# Side-chain requirements of a minibinder for a DUF982 protein

Target sequence: MHDPFFEELVVIEAKKPGGYRTLVSVSEAAIFMMDSWPEEHGQLYAAALQACTGHLTTPQQVEAARQAFLAAAEEAGLVVLDAEPVEGDTPPGCYSQAGLRLR

Starting binder sequence: NKKEEAEEEELQNMLQSLLRILAIYIMAEKEESEEAEKLREILLEELQELLKDFKEAIKEANALSPEILESYKKLEKSIAKIIRKKKKKFKKKQ

This is the structural model for those sequences.
């Protein structure tokens, strides 16, 4: 209701050199887009910002917002660490290096 | 604790309102029409008022999650940057 969590978190290169931010919710993704995005905004940025600040009520809408964010990040040239799709059906707790999963 | 849960819910509602209004402002930044400039001025006034209300609510909260406080700080910084940028444009026209 308030701040939908992603089913798979996003780890993205932050503005600070060598830093990464972990985004676990739609609100965190929106804030990242507002405080850490490159100055030039493409069309995918607008779509993702709208999706991440919209009224999301279903898991499908939340995943769509997550995918829109990832597409915008690719458009902007930001590095996103692939924490989730290495094995597809692997439970989140099994990832180590690629997922930046907590030890 | 019901009191702390109600405070958290109110703070989350304020956060969501700030995010939505700021997103509309950002998407309107590239539009150069007179209508878009009027909209941006209205949105900026709303953002400043909401940010003030959010700050007051944070100060009165008995239990404040670190995540909400950090989100507030990031939004305050973003809005402050917008205000400084707008003041620079205004000076240029003068």
């Amino acid at each position: 209701m308030h701040d939908p969590f992603f089913e798979e978190l996003v780890v993205i290169e932050a503005k600070k050199p060598g830093g990464y931010r972990t985004l676990v919710s739609v609100s965190e993704a929106a804030i990242f887009m507002m405080d850490s995005w490159p100055e030039e905004h493409g069309q995918l940025y607008a779509a993702a910002l709208q999706a991440c600040t919209g009224h999301l009520t279903t898991p499908q809408q939340v995943e769509a917002a997550r995918q829109a964010f990832l597409a915008a990040a690719e458009e902007a040239g930001l590095v996103v660490l692939d924490a989730e799709p290495v094995e597809g059906d692997t439970p989140p707790g099994c990832y180590s290096q690629a997922g930046l999963r907590l030890r | 604790n019901k009191k702390e849960e109600a405070e958290e819910e109110e703070l989350q509602n304020m956060l969501q309102s700030l995010l939505r209004i700021l997103a509309i402002y950002i998407m309107a930044e590239k539009e150069e029409s007179e209508e878009a400039e009027k909209l941006r001025e209205i949105l900026l006034e709303e953002l400043q008022e909401l940010l003030k209300d959010f700050k007051e609510a944070i100060k009165e909260a008995n239990a404040l999650s670190p995540e909400i406080l950090e989100s507030y700080k990031k939004l305050e910084k973003s809005i402050a940057k917008i205000i400084r940028k707008k003041k620079k444009k205004f000076k240029k026209k003068q």

The target is a DUF982 domain-containing protein from an unclassified Mesorhizobium, or possibly one domain of it. Its site comprises a helical stretch bearing Ser27, Ile31, Met34 and Asp35, another bearing Tyr45, Ala46, Leu49, Gln50 and Thr53, and loop residues that include His41 and the N-terminus. The 94-residue binder meets this surface with its first and third helices.

All structures and binding outcomes described here are computed rather than measured. Each mutant is compared with the working design, the best sequence so far, and its mutations are carried forward only if it improves on that design.

## The rim of the site

The lysine 81 to phenylalanine mutant is built from the starting design and is predicted to be the weaker binder. Lys81, on the binder's third helix, lies near the like charge of target Lys15. Phe81 removes that pairing but finds no stable partner, and binder Glu9 loses its contact with target His2. The ring seems to offer nothing useful here, and the starting design is retained.

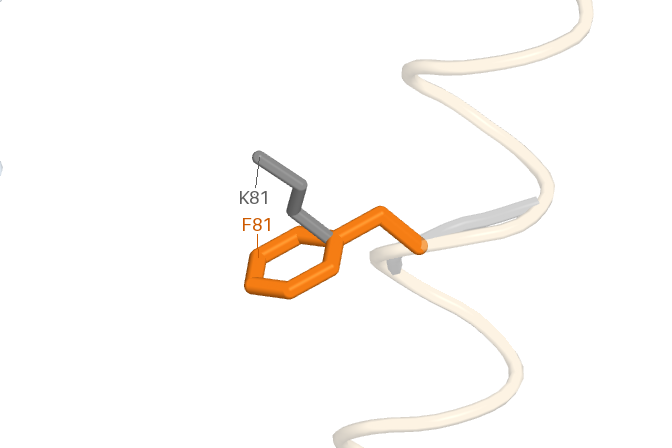
Lysine 81 (gray) to phenylalanine (orange), with the old binder laid onto the new pose and no target residue, otherwise blue, near enough to draw. The close-ups each come from a single predicted structure, whose polar contacts are dashed; the text follows the consensus of the predictions, so the two can differ.

Predicted affinity after lysine 30 to methionine, serine 78 to alanine and lysine 81 to arginine stands above that of the working design. On the first helix, Lys30 hydrogen-bonds to the backbone of target His41, whereas Met30 rests against target His41 and Ala46. Ala78, like the serine, only grazes the target. Arg81 brushes target Met34 and Asp35 and no longer lies close to target Lys15. Nonpolar packing and reduced repulsion may both contribute, though neither is isolated. All three mutations enter the working design.

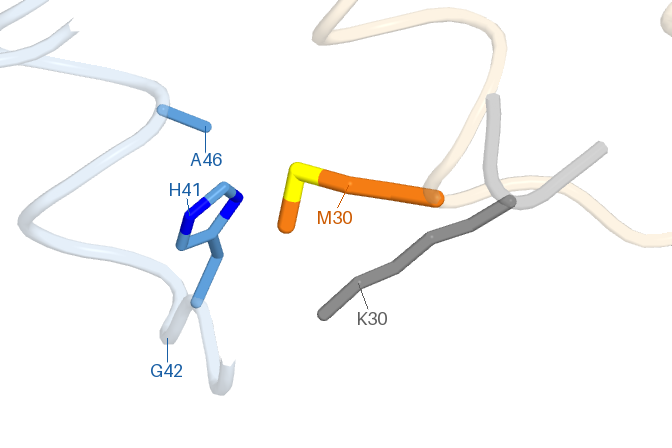
Lysine 30 to methionine, beside target His41, Gly42 and Ala46.

Here glutamine 16 to asparagine keeps predicted binding about steady. Binder Gln16 lies against target His2 and hydrogen-bonds to target Ser27, while the asparagine, one methylene shorter, scarcely reaches either. These contacts apparently matter little in this pose, and Gln16 stays.

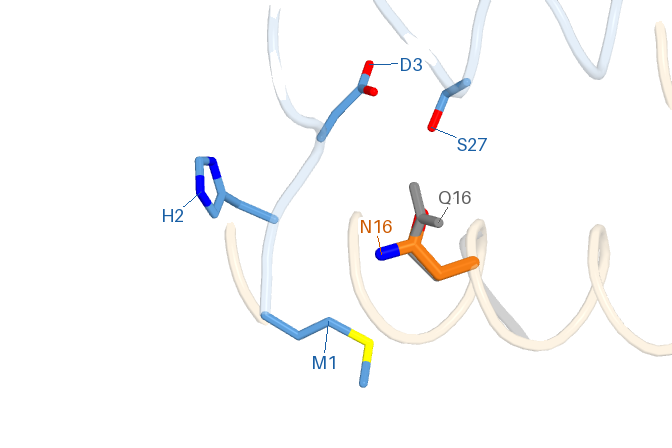
Glutamine 16 to asparagine, with target Met1, His2, Asp3 and Ser27.

## The face of the first helix and its surroundings

Incorporating leucine 19 to arginine, methionine 27 to lysine and lysine 74 to glutamate is expected to reduce affinity sharply. In the working design, Leu19 sits against target Ser27, Ile31 and Met34, and Met27 against target Gln50. Binder Lys74 contacts target Arg21, Ile31 and Asp35. The mutant cannot be placed reliably, so its contacts are unknown. Glutamate might ease repulsion from target Arg21, but a charge in the largely nonpolar surroundings of position 19 could be costly.

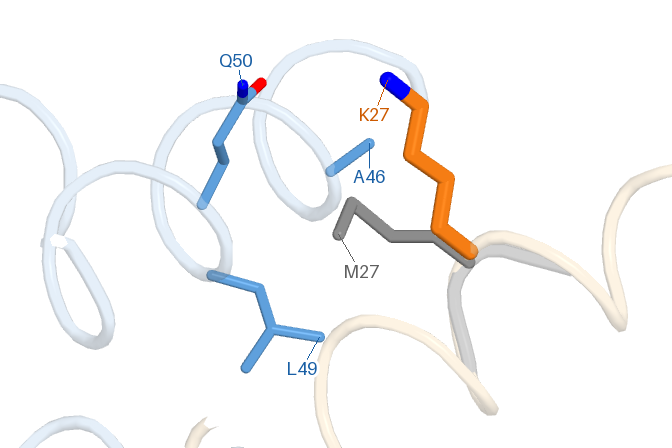
Methionine 27 to lysine, laid onto the earlier design's pose, with target Ala46, Leu49 and Gln50.

For glutamine 12 to arginine, arginine 20 to serine and leucine 22 to phenylalanine, the prediction is worse binding. Arg12 gives up the contact of Gln12 with target His2. Ser20 hardly reaches target Thr53, where Arg20 both packs and hydrogen-bonds to the backbone, and binder Gln16 loses its bond to target Ser27. Phe22 still meets target Met34, as the leucine does. The decline may reflect several small losses, the bulkier ring, or both.

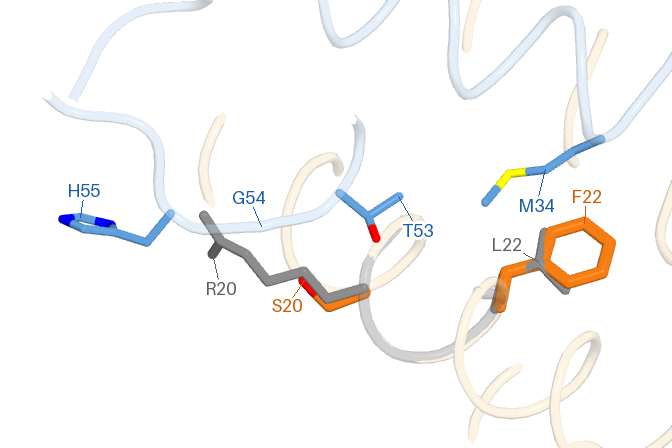
Arginine 20 to serine and leucine 22 to phenylalanine, with target Met34, Thr53, Gly54 and His55.

Once alanine 23 to glutamine is in the sequence, computed affinity is far lower. The methyl group of binder Ala23 fits against target Leu49 and Thr53, and with glutamine no dependable pose emerges. Because this mutation stands alone, the loss belongs to position 23. The helices probably approach too closely here to admit a longer, polar side chain.

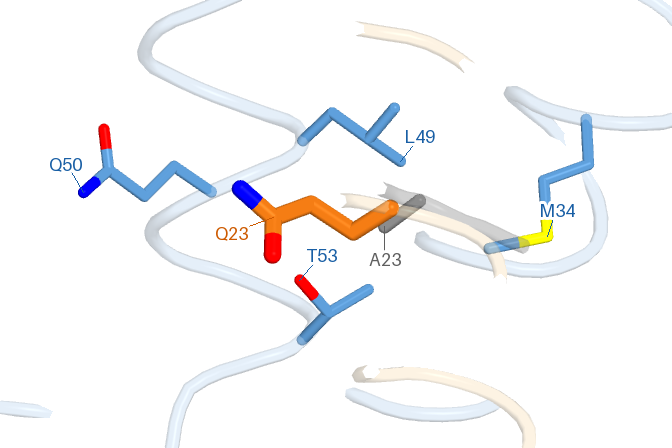
Alanine 23 to glutamine, among target Met34, Leu49, Gln50 and Thr53.

The mutant carrying arginine 20 to glutamine, methionine 30 to glutamate and proline 66 to lysine is modelled as a weaker binder than the working design. Gln20 preserves the arginine's packing and backbone hydrogen bond at target Thr53, and position 66 makes no lasting contact in either form. Glu30 touches and hydrogen-bonds to target His41 but lacks the methionine's contact with target Ala46, which binder Met27 takes up. A nonpolar preference at position 30 would fit both this result and the earlier replacement of lysine, although neither tests it alone.

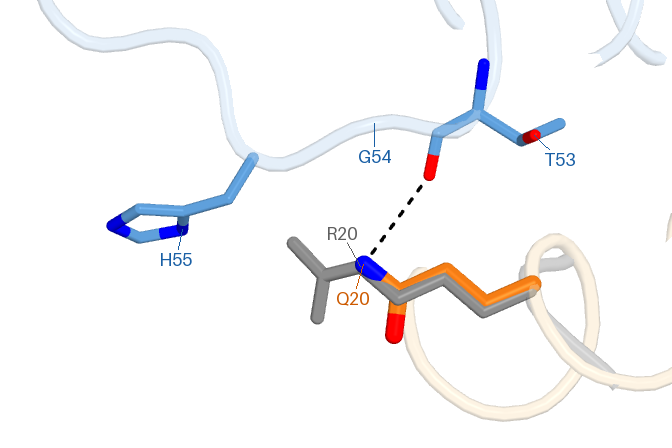
Arginine 20 to glutamine, with the old binder laid onto the new pose, near target Thr53, Gly54 and His55.

Predicted affinity after arginine 20 to lysine stands roughly level with that of the working design. Lys20 keeps the positive charge and the hydrogen bond to the backbone of target Thr53, but not the packing against that residue. That packing therefore seems dispensable. With nothing gained, Arg20 remains.

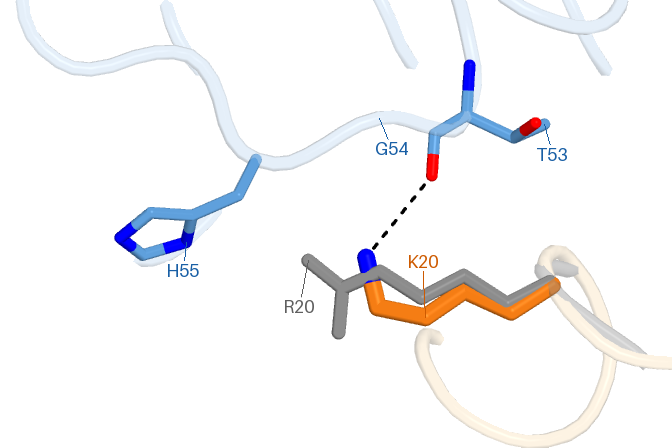
Arginine 20 to lysine, with target Thr53, Gly54 and His55.

Here leucine 19 to tryptophan, arginine 20 to leucine and serine 71 to asparagine together lower modelled binding greatly. Beforehand, binder Leu19 fits against target Ser27, Ile31 and Met34, binder Arg20 bonds to target Thr53, and binder Ser71 skims target Ile31. Afterwards the binder has no well-defined position. Tryptophan may be too large for the leucine's place, and the Leu20 side chain cannot donate a hydrogen bond, but the effects cannot be separated.

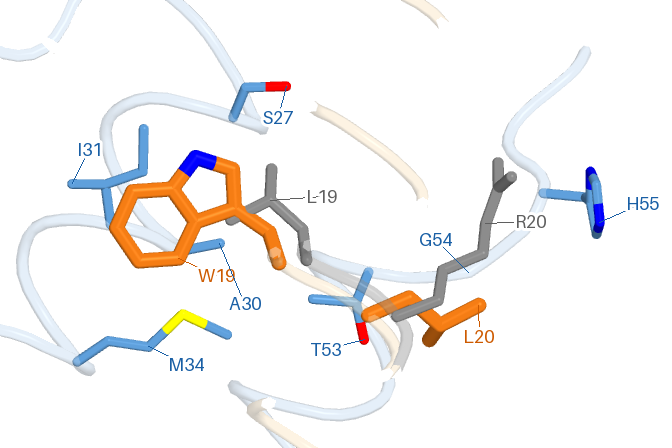
Leucine 19 to tryptophan and arginine 20 to leucine, laid onto the earlier pose, with target Ser27, Ile31, Met34 and Thr53.

Incorporating isoleucine 26 to valine is predicted to reduce affinity by a wide margin. Binder Ile26 spans target Met34, Tyr45 and Leu49, while valine, one carbon smaller, keeps the latter two and loses Met34. So large a response to a conservative mutation suggests that this side chain must reach across both target helices to complete the hydrophobic core of the interface.

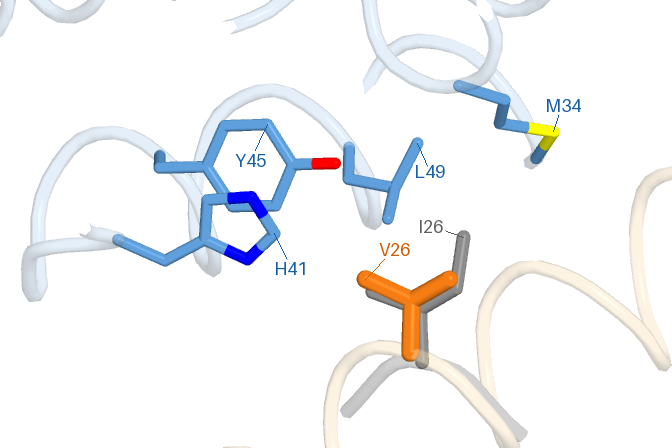
Isoleucine 26 to valine, with target Met34, His41, Tyr45 and Leu49.

## The third helix and the target's N-terminus

Once alanine 23 to proline, lysine 74 to leucine and arginine 81 to alanine are in the sequence, expected affinity is much lower. The original residues meet target Leu49 and Thr53 (position 23), target Arg21, Ile31 and Asp35 (position 74) and, faintly, target Met34 and Asp35 (position 81). The new complex is too uncertain to yield contacts. Proline may distort the first helix where glutamine is also poorly tolerated, though the other mutations could share responsibility.

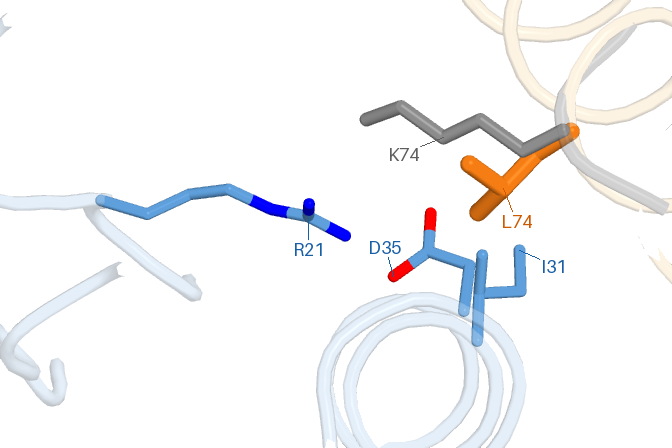
Lysine 74 to leucine, laid onto the earlier pose, with target Arg21, Ile31 and Asp35.

The leucine 75 to lysine mutant, built from the working design, is predicted to be a far stronger binder. Leu75 makes only glancing contact with target Ile31 and Met34. Lys75 lies along target Ile31, forms a salt bridge with target Asp3 and hydrogen-bonds to target Ser27. Lysine plausibly suits this spot because its methylenes cover nonpolar surface while its amine reaches polar partners beyond.

The pose also shifts. Binder Glu8 and Gln12 gain contacts with target His2 and Asp3, respectively, and binder Gln16 moves its hydrogen bond from target Ser27 to the backbone of target Thr53, where binder Arg20 loses its own. Binder Lys74 no longer sits close to the charge of target Arg21. This mutant becomes the working design.

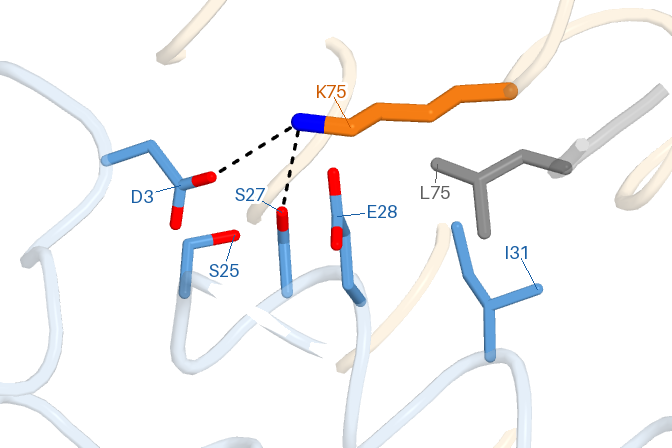
Leucine 75 to lysine, with the old binder laid onto the new pose, among target Asp3, Ser27 and Ile31.

Computed affinity after glutamate 9 to tyrosine stands about level with that of the working design. On the first helix, Tyr9 leans on target Met1, which Glu9 only brushes. Binder Arg20 regains its bond to the backbone of target Thr53, and binder Met27 touches target Gln50. The added contacts bring no clear benefit, perhaps partly because a chain terminus makes a mobile partner, and Glu9 is kept.

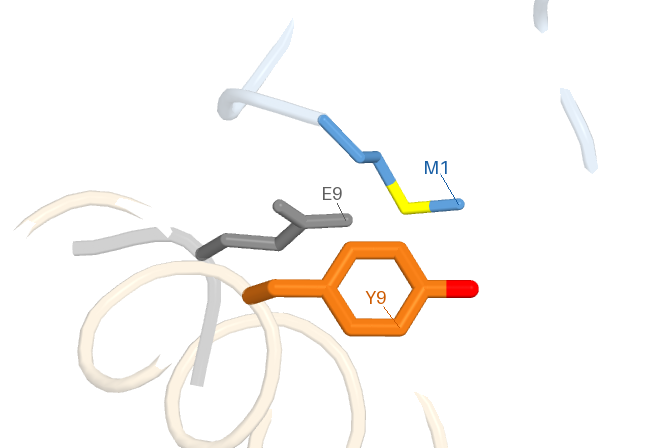
Glutamate 9 to tyrosine, beside target Met1.

## Around target Met34 and Asp35

For leucine 22 to alanine, arginine 81 to leucine and isoleucine 82 to lysine, the prediction is weaker binding. In the working design, Arg81 and Lys85 now form salt bridges with target Asp35. The mutant loses both, with Leu81 making no stable contact. Ile82 rests on target Met34 and Asp35, whereas Lys82 keeps only Met34, adding a hydrogen bond to its backbone. Ala22 still touches target Met34, and binder Met27 trades target Ala46 for Gln50. Disengagement from Asp35 is a reasonable, though unisolated, explanation.

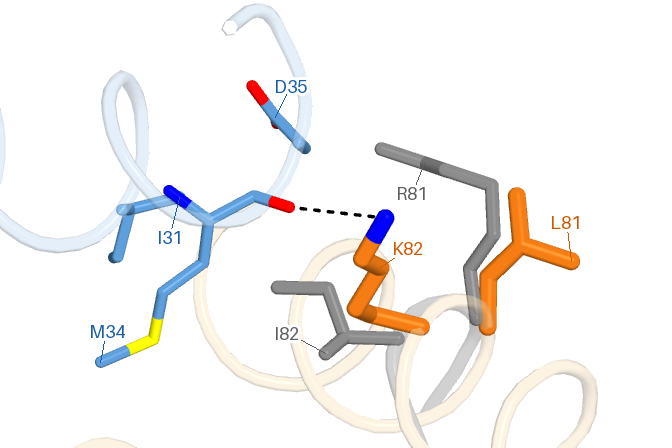
Isoleucine 82 to lysine and arginine 81 to leucine, with target Ile31, Met34 and Asp35.

Here glutamate 5 to histidine, glutamate 8 to lysine and leucine 22 to phenylalanine lower predicted binding. Position 5 has no persistent partner before or after, Lys8 loses the glutamate's contact with target His2, and Phe22 stays on target Met34. Binder Lys89 gains a salt bridge with target Glu39, but binder Lys85 loses its bridge to target Asp35 and binder Met30 leaves target Tyr45. Both mutants containing Phe22 fare worse, so the ring may disturb the fit, although it is never tested alone.

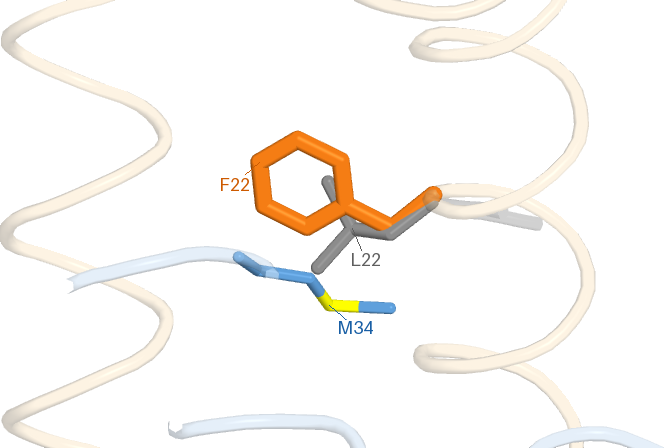
Leucine 22 to phenylalanine, beside target Met34.

Incorporating leucine 22 to methionine is not expected to alter affinity appreciably. Both side chains lie against target Met34, and their similar size and nonpolar character probably make them interchangeable. The working design keeps Leu22.

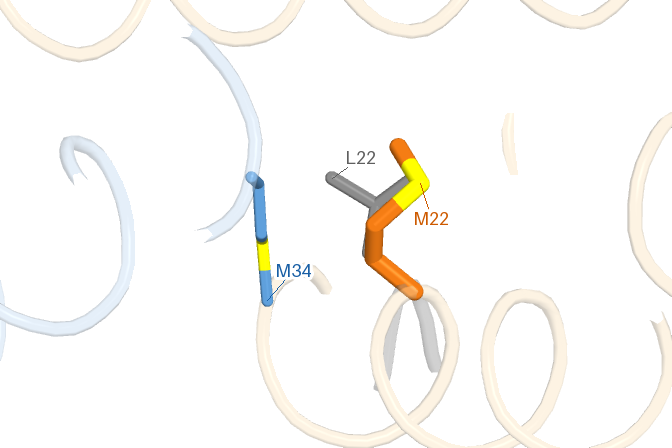
Leucine 22 to methionine, beside target Met34.

Once arginine 40 to glutamine, alanine 78 to serine and arginine 81 to lysine are in the sequence, modelled affinity is essentially unchanged. Position 40, on the second helix, does not engage the target in either form, and Ser78 skims target Ile31 as the alanine does. Lys81 preserves the salt bridge with target Asp35, although binder Lys85 loses its own. Restoring the starting residues at 78 and 81 thus appears to cost little. This hints that Met30 matters most among the three mutations adopted together, but the pose has since changed. The mutant is not carried forward.

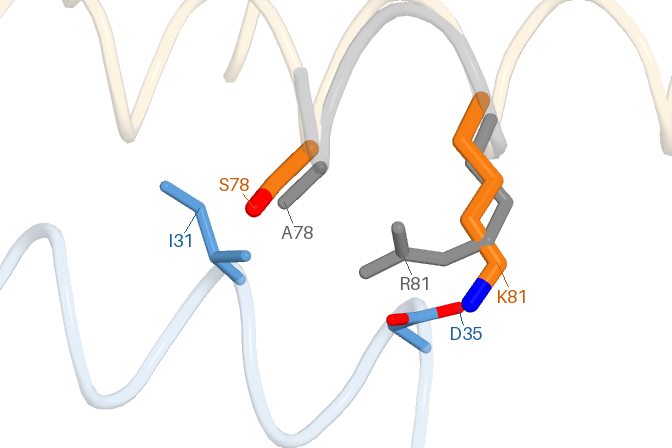
Arginine 81 to lysine and alanine 78 to serine, with target Ile31 and Asp35.

## The interface as a whole

The best design combines lysine 30 to methionine, leucine 75 to lysine, serine 78 to alanine and lysine 81 to arginine. It is predicted to bind far better than the starting design, with a confidently modelled interface.

Final binder sequence: NKKEEAEEEELQNMLQSLLRILAIYIMAEMEESEEAEKLREILLEELQELLKDFKEAIKEANALSPEILESYKKKEKAIARIIRKKKKKFKKKQ

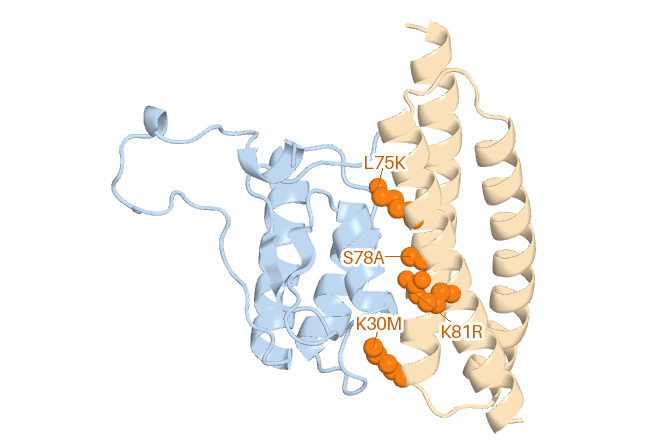
The final complex, with the target pale blue, the binder pale orange and the side chains that differ from the start as orange spheres.

The predictions favor a closely fitted nonpolar face on the binder's first helix. The clearest requirements are a small residue, alanine, at 23 against target Leu49 and Thr53, and isoleucine at 26 to reach both target Met34 and Leu49. Leucine or methionine serves at 22, while support for leucine at 19 and methionine at 30 comes only from combined mutations. Binder positions 9, 16 and 20 tolerate the single substitutions tried.

On the third helix, the predictions favor lysine at 75, reaching past target Ile31 to Asp3 and Ser27, and arginine or lysine at 81 facing target Asp35, alongside binder Ile82 and Lys85. They disfavor enlarging position 23, shortening position 26 and making position 81 nonpolar. Less certainly, they also argue against charge or great bulk at 19, an aromatic ring at 22 and a charged residue at 30.